Target, a bacterial DUF2132 domain-containing protein: MNEEQTGEEQTSEEQNNDPLHGVTLKNMVTYLVDCYGWDKLGDWTRIRCFMINPTLNSSLKFLRRTPWARAKVEDLYVVTKWNQQHKAKRGGRSRSESSS

Starting binder, a nanobody (VHH): EVQLVESGGRLVRTGGSLRLSCAASGFTSSIRLMGWFRQAPGKEREVVAAISVRDNNMWHADFVKGRFTISRDNAKNTVYLQMNSLKPEDTAVYYCAAPSIRSSAVANDYWGQGTQVTVSS

Folding the sequences together gives this model.
């Protein structure tokens, strides 16, 4: 019988219980853009800086100053990561074309 | 430890409406987001809608936008999915779920048992 007990816990994990702990805003936006592109990200969040001449830097500047927008991005990040972890994501075909 | 219990799934006609409920119990203070997934036979499980527990920000998948609405009753730790203008394509098992993300990855998830929604022509 072999029991391995490390006994050491990361206090930051216990302290927060925050699903976003250790994830930077830059990481969130970069990931979401990679998953959806700026157009879908703007459509889903209704955040103008994603819809009008979006860049990573301009988006981060806005989100750091705008709690409601940051909260929307954080929520979308959690949903997206969650969906990916449990199955293949539905990429590329968000609508169907009526043909034949 | 969190327990999620769905209810409300049944047979309805095309164009009909239905409201699903999900009651959360246990150590719910660690839940930041609750959502609904669905899985039709032979298809991948897909997120339908989600709601932030703290901010009540709502997210709806494109395929249900305008037809389904997620909502929450904070006093009862209950999340709802109001489903309108139902189509046969909406036929699936609907799951209530709560993700848990630690650091950059989801560590643990909580899932309900699922509730069947069937939309007939």
């Amino acid at each position: 019988m072999n029991e391995e007990q490390t006994g050491e816990e990361q206090t930051s994990e216990e302290q927060n219980n925050d699903p976003l702990h250790g994830v930077t805003l830059k990481n969130m936006v970069t990931y979401l853009v990679d998953c959806y592109g700026w157009d879908k990200l703007g459509d889903w969040t209704r955040i103008r800086c994603f819809m009008i001449n979006p860049t990573l830097n301009s988006s981060l500047k806005f989100l750091r100053r705008t709690p409601w927008a940051r909260a929307k991005v954080e929520d979308l990040y959690v949903v997206t990561k969650w969906n990916q972890q449990h199955k293949a994501k539905r990429g590329g075909r968000s609508r169907s074309e009526s043909s034949s | 430890e969190v327990q999620l219990v769905e209810s409300g799934g049944r047979l309805v006609r095309t164009g009909g409406s239905l409201r699903l409920s999900c009651a959360a119990s246990g150590f719910t203070s660690s839940i930041r987001l609750m959502g609904w997934f669905r899985q039709a036979p032979g298809k991948e499980r897909e997120v339908v809608a989600a709601i932030s527990v703290r901010d009540n920000n709502m997210w709806h998948a494109d395929f249900v936008k305008g037809r389904f609405t997620i909502s929450r009753d904070n006093a009862k730790n209950t999340v709802y999915l109001q489903m309108n203008s139902l189509k046969p394509e909406d036929t699936a098992v609907y799951y209530c779920a709560a993700p848990s993300i630690r650091s950059s990855a989801v560590a643990n998830d909580y899932w309900g048992q699922g509730t069947q929604v069937t939309v007939s022509s």

The site is mostly helical. On the target it combines hydrophobic Trp44, Leu76, Val78, Val79 and Trp82 with charged residues such as Lys72 and Asp75, and the starting nanobody meets it with all three CDR loops and part of its framework. Numbering is sequential along each chain and follows no antibody scheme. All complexes here are computed models, and every binding outcome is a prediction drawn from them.

The first design, P99K in CDR3, is predicted to bind better than the start and becomes the running best. Lysine lies against target Val78 and Trp82 just as proline did, while binder Leu33 loses contact with target Asp75. A longer, more flexible side chain may fit this surface better, but the contacts do not explain the gain.

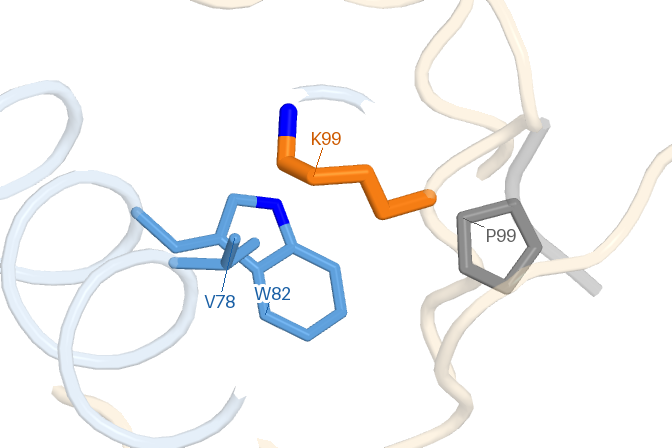
P99K beside target Val78 and Trp82, with the old side chain gray, the new one orange and target residues blue. Here and below, any dashes link polar atoms that lie close in one sampled model; the discussion ignores those that don't recur across predictions.

V106H, also in CDR3, ranks about the same and is not kept. Valine rests on target Gln85 and His86, whereas histidine finds no stable partner, so those contacts seem to contribute little in this pose.

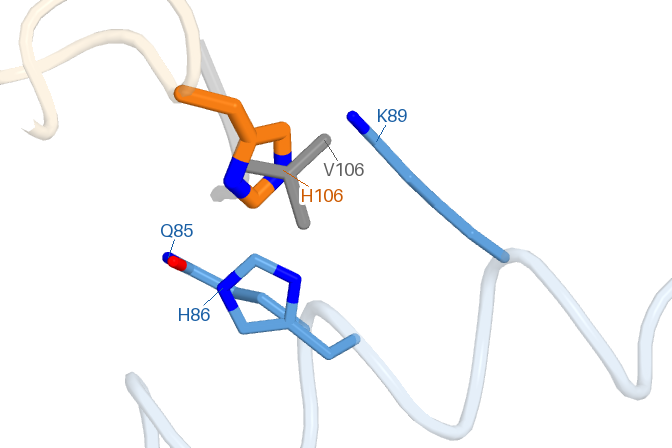
V106H with target Gln85, His86 and Lys89.

K99W leaves predicted binding essentially unchanged, and the binder keeps Lys99. Tryptophan covers the same target residues, Val78 and Trp82. This suggests that lysine serves through its hydrocarbon stem and that its charge is not required.

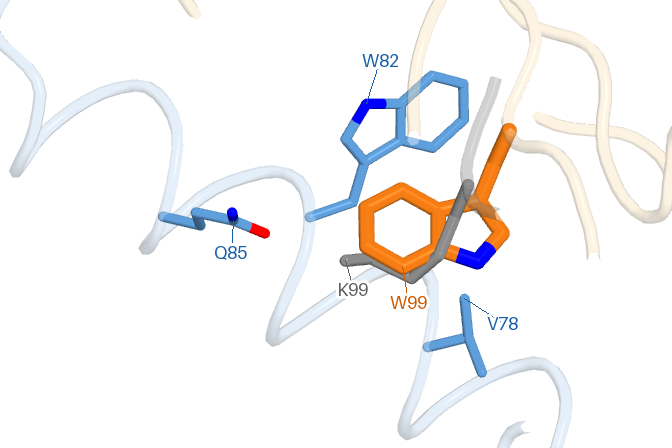
K99W with target Val78, Trp82 and Gln85.

W59I+I101D+A105G ranks better, and all three mutations are carried forward. In CDR2, the smaller Ile59 retains target Leu76 and Val79 but trades Trp44 for Asp75. In CDR3, Ile101 lay against target Asn17, while Asp101 only grazes Asn17 and Pro19; position 105 has no lasting contact before or after. The binder also repositions, its Lys99 leaving target Val78 and its Asp109 no longer packing against target Trp82. No single mutation can be credited.

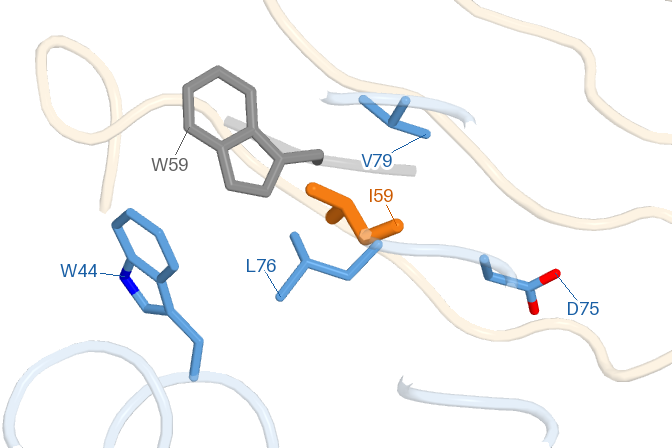
W59I with target Trp44, Asp75, Leu76 and Val79.

I59W+K99I+D101P ranks level with the running best and is set aside. Binder Trp59 regains target Trp44, Ile99 reaches target Val78 as well as Trp82, and Pro101 lies along target Asn17 to Pro19, with a hydrogen bond between its backbone and that of Asp18. Binder Arg32 gains a salt bridge to target Glu74, while Leu33 exchanges target Val79 and Trp82 for Asp75. An interface that looks richer need not rank higher.

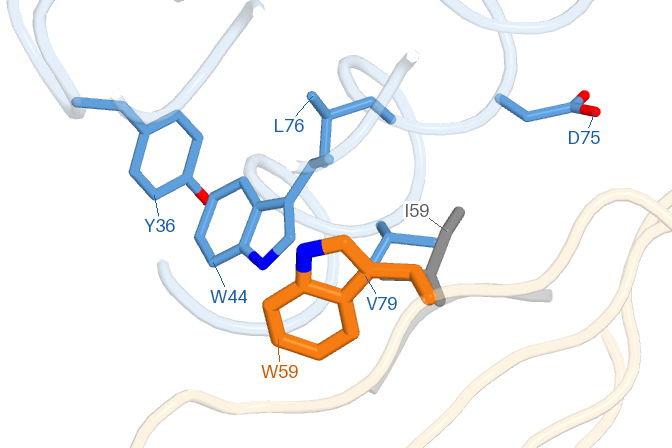
I59W with target Tyr36, Trp44, Asp75, Leu76 and Val79.

S104K makes no appreciable difference to predicted binding and is dropped. The CDR3 serine has no steady partner, and lysine merely brushes target Thr11, as expected of a peripheral position. Elsewhere, binder Lys99 recovers target Val78 and binder Leu33 loses target Trp82.

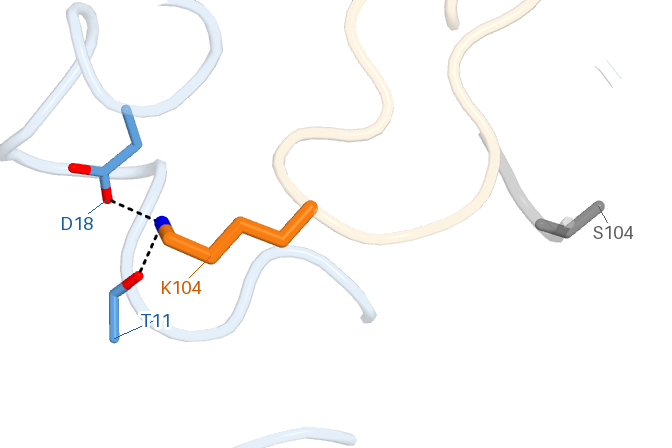
S104K near target Thr11 and Asp18, with the old binder laid onto the new pose.

N57F in CDR2 is predicted to improve binding and joins the running best. Asparagine touches target Lys72 and hydrogen bonds to Asp75. Phenylalanine gives up that bond but spreads across target Trp44, Thr45, Lys72 and Asp75, where a nonpolar ring plausibly suits the tryptophan and the lysine's carbon chain. The pose adjusts, bringing binder Ile59 from target Asp75 onto Trp44 and giving binder His60 a backbone hydrogen bond to that tryptophan. Binder Leu33 moves from target Trp82 to Asp75.

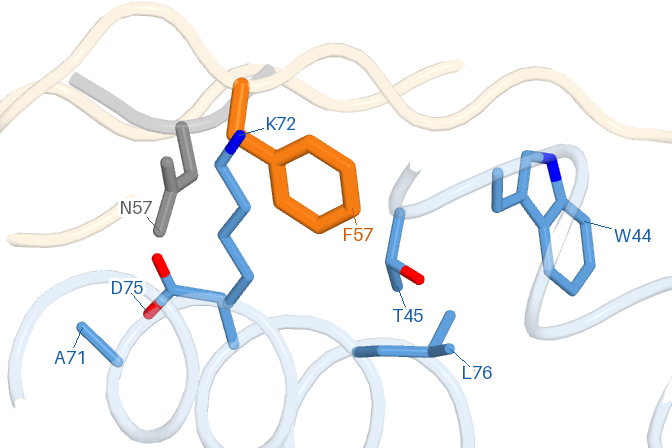
N57F with target Trp44, Thr45, Ala71, Lys72, Asp75 and Leu76.

F57H ranks far worse, so the binder retains Phe57. Histidine still meets target Lys72 and hydrogen bonds to the Trp44 backbone, but the packing against Trp44, Thr45 and Asp75 disappears, along with the bond from binder His60. Both asparagine and histidine offer a hydrogen bond here and both trail phenylalanine, which points to hydrophobic coverage as what matters.

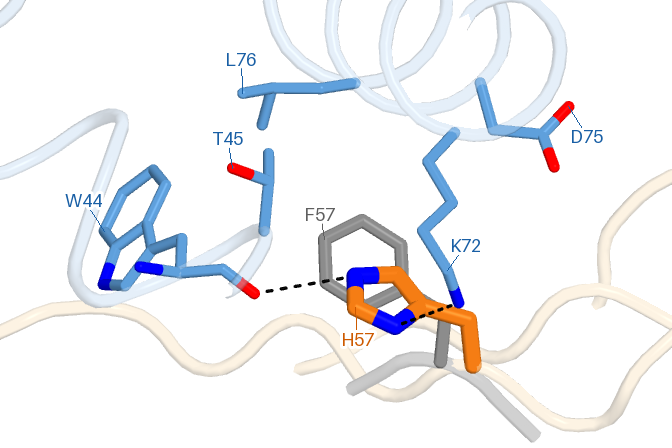
F57H with target Trp44, Thr45, Lys72, Asp75 and Leu76.

With R32L in CDR1, the nanobody is predicted to bind worse, and the mutation is discarded. Arginine forms a salt bridge with target Asp75; leucine instead contacts target Pro19, in a shifted pose that returns binder Leu33 to target Trp82. The added nonpolar contact apparently cannot replace a positive charge facing this acidic stretch.

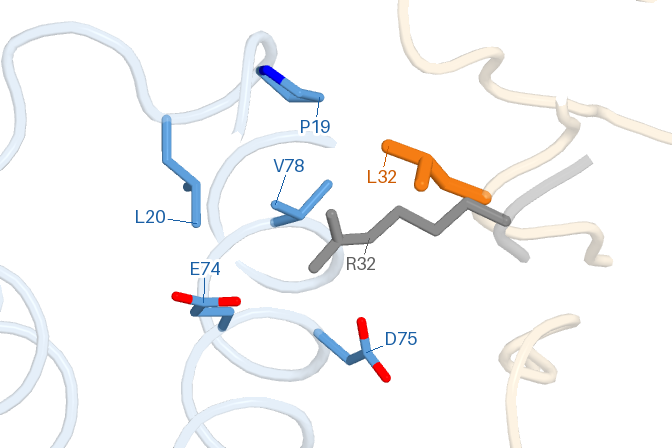
R32L with target Pro19, Leu20, Glu74, Asp75 and Val78.

D55L in CDR2 is predicted to impair binding and is not adopted. Aspartate sits close to the like charge of target Asp75. Leucine removes that pairing and settles against target Ala71 and Lys72, while binder Ser52 gains contact with Asp75. These changes look favorable, so the contacts leave the result unexplained.

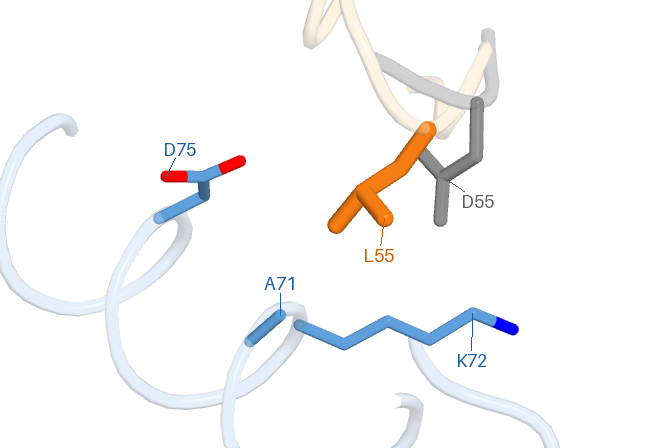
D55L near target Ala71, Lys72 and Asp75, with the old binder laid onto the new pose.

The D109K design is predicted to bind far worse, leaving the running best as it is. The CDR3 aspartate both hydrogen bonds to target Trp82 and lies against it, whereas lysine hardly reaches it. Lysine's side chain cannot accept a hydrogen bond from the indole NH, a likely reason for the drop. Binder Leu33 gains target Trp82 and binder Asp55 moves clear of target Asp75, but neither makes up the difference.

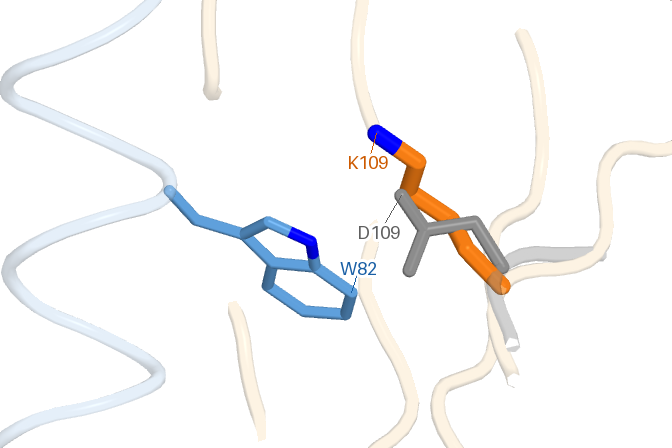
D109K near target Trp82, with the old binder laid onto the new pose.

A107S ranks on a par with the running best and is not kept. The CDR3 alanine touches target Asn17 and Asp18, while serine only skims Asp18. This again suggests that contact with this stretch counts for little.

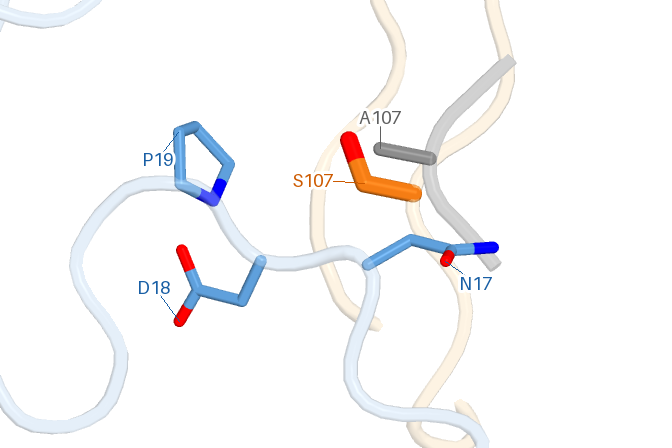
A107S with target Asn17, Asp18 and Pro19.

L33I+R54Y+A107T ranks worse, and none of it goes forward. Binder Ile33 keeps leucine's target partners, Asp75, Val78 and Val79. Tyr54 loses the contact that arginine made with target Ala71, and Thr107 holds target Asn17 and Asp18 while adding a backbone hydrogen bond to Asn17. The lost arginine or the altered branching at position 33 could be responsible, but the effects cannot be separated.

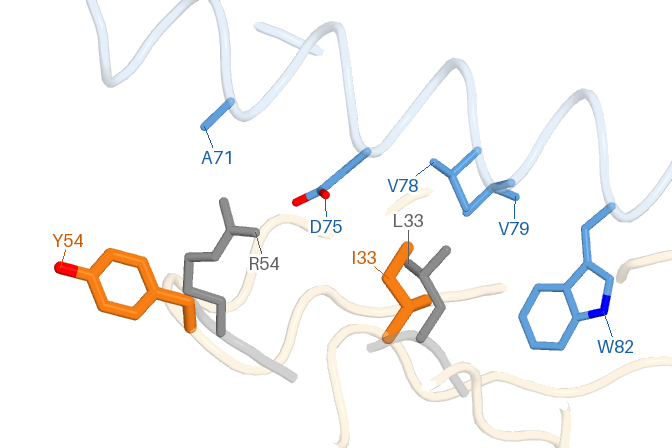
L33I and R54Y with target Ala71, Asp75, Val78, Val79 and Trp82.

Predicted binding is far worse for I59W+K99A+G105H, which is also set aside. Binder Trp59 meets the same target residues as isoleucine, and His105 adds a backbone hydrogen bond to target Gln85. Ala99, however, loses target Val78 and scarcely reaches Trp82. The pose changes, with binder Val106 gaining target Trp82 and binder Asp62 leaving target Lys40. A cost from shortening residue 99 would fit the earlier designs, though it is not isolated here.

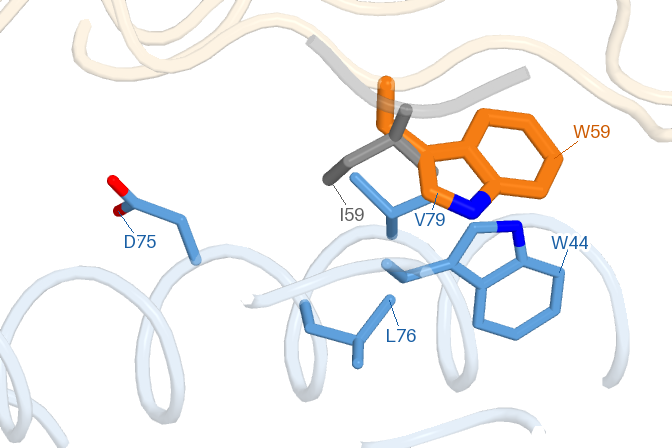
I59W with target Trp44, Asp75, Leu76 and Val79.

N108F in CDR3 is predicted to bind better and becomes the running best. Asparagine has no stable target contact, while phenylalanine lies on target Val78 and Trp82, probably burying more of that hydrophobic surface. As the binder resettles, its framework Arg45 meets target Trp82 and its Val47 meets target Val79 and Trp82. In exchange, binder Leu33 and Ala50 leave target Val79, and binder Glu44 leaves target Lys87.

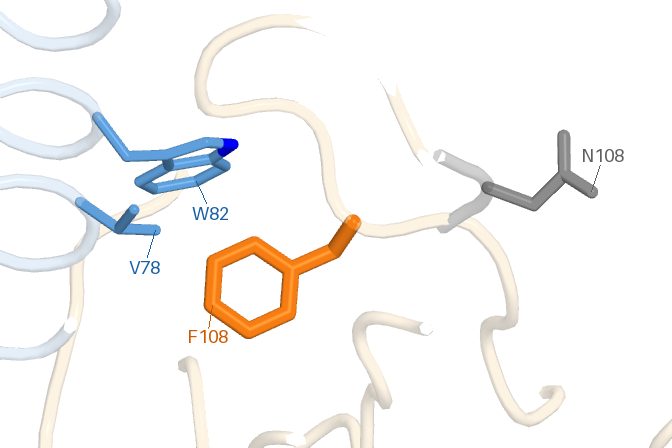
N108F near target Val78 and Trp82, with the old binder laid onto the new pose.

R32K+D55Y+K99I ranks far worse and is not kept. Binder Arg32 forms salt bridges with target Glu74 and Asp75, but lysine, despite its matching charge, only grazes Asp75. Tyr55 gains target Trp68 and Ala71, while Ile99 keeps just a marginal hold on target Val78. Binder Leu33 also loses Val78, and binder Met58 and Ile59 lose their backbone hydrogen bond and packing, respectively, with target Trp44. The missing salt bridges echo R32L, but any of the mutations may contribute.

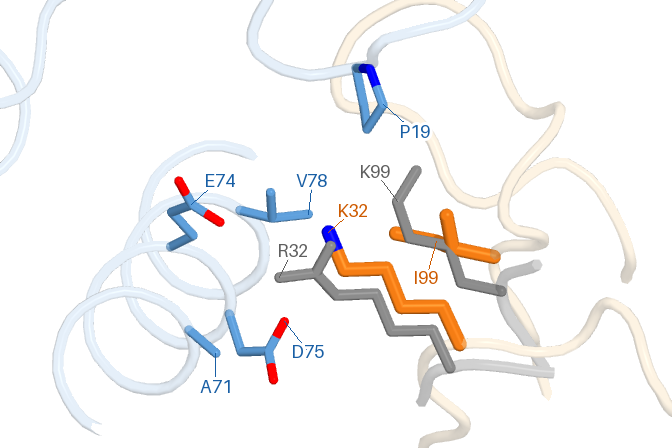
R32K and K99I with target Pro19, Ala71, Glu74, Asp75 and Val78.

The best design overall is N57F+W59I+P99K+I101D+A105G+N108F. It ranks far better than the start, and its interface is predicted with confidence.

Its sequence: EVQLVESGGRLVRTGGSLRLSCAASGFTSSIRLMGWFRQAPGKEREVVAAISVRDNFMIHADFVKGRFTISRDNAKNTVYLQMNSLKPEDTAVYYCAAKSDRSSGVAFDYWGQGTQVTVSS

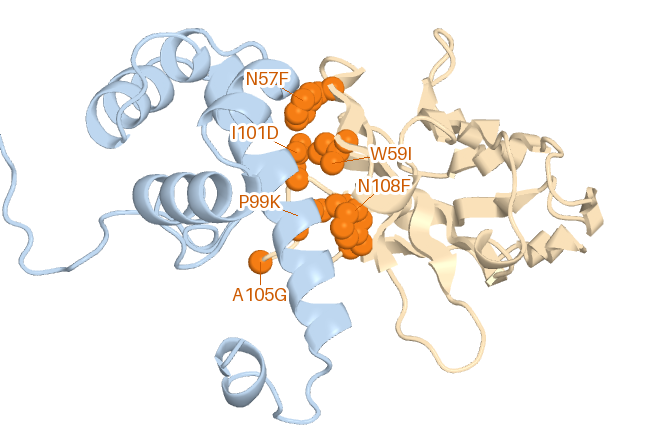
The whole final complex, with the target pale blue, the binder pale orange and side chains that differ from the start as orange spheres.

The predictions favor a binder that covers two hydrophobic areas of this target. Around target Trp44, they favor phenylalanine at binder position 57, accompanied in the best design by Ile59, which extends to target Leu76 and Val79. At target Val78 and Trp82, they favor phenylalanine at binder position 108 and a long side chain at 99, where lysine and tryptophan perform alike. Binder Val106 and framework Phe37, Arg45, Val47 and Trp111 complete the surroundings of Trp82.

Among polar residues, the predictions favor arginine at binder position 32, facing target Glu74 and Asp75. They also prefer aspartate to leucine at 55 and to lysine at 109, although neither aspartate has a steady contact in the final model. Framework Glu44, Glu46 and Asp62 pair with target Lys89, Lys87 and Lys40, respectively, but no mutation tests their worth. Single changes at binder positions 104, 106 and 107 bring no predicted gain. The things to avoid are a polar side chain at 57, loss of the arginine at 32, charge reversal at 109 and, less certainly, a very short side chain at 99.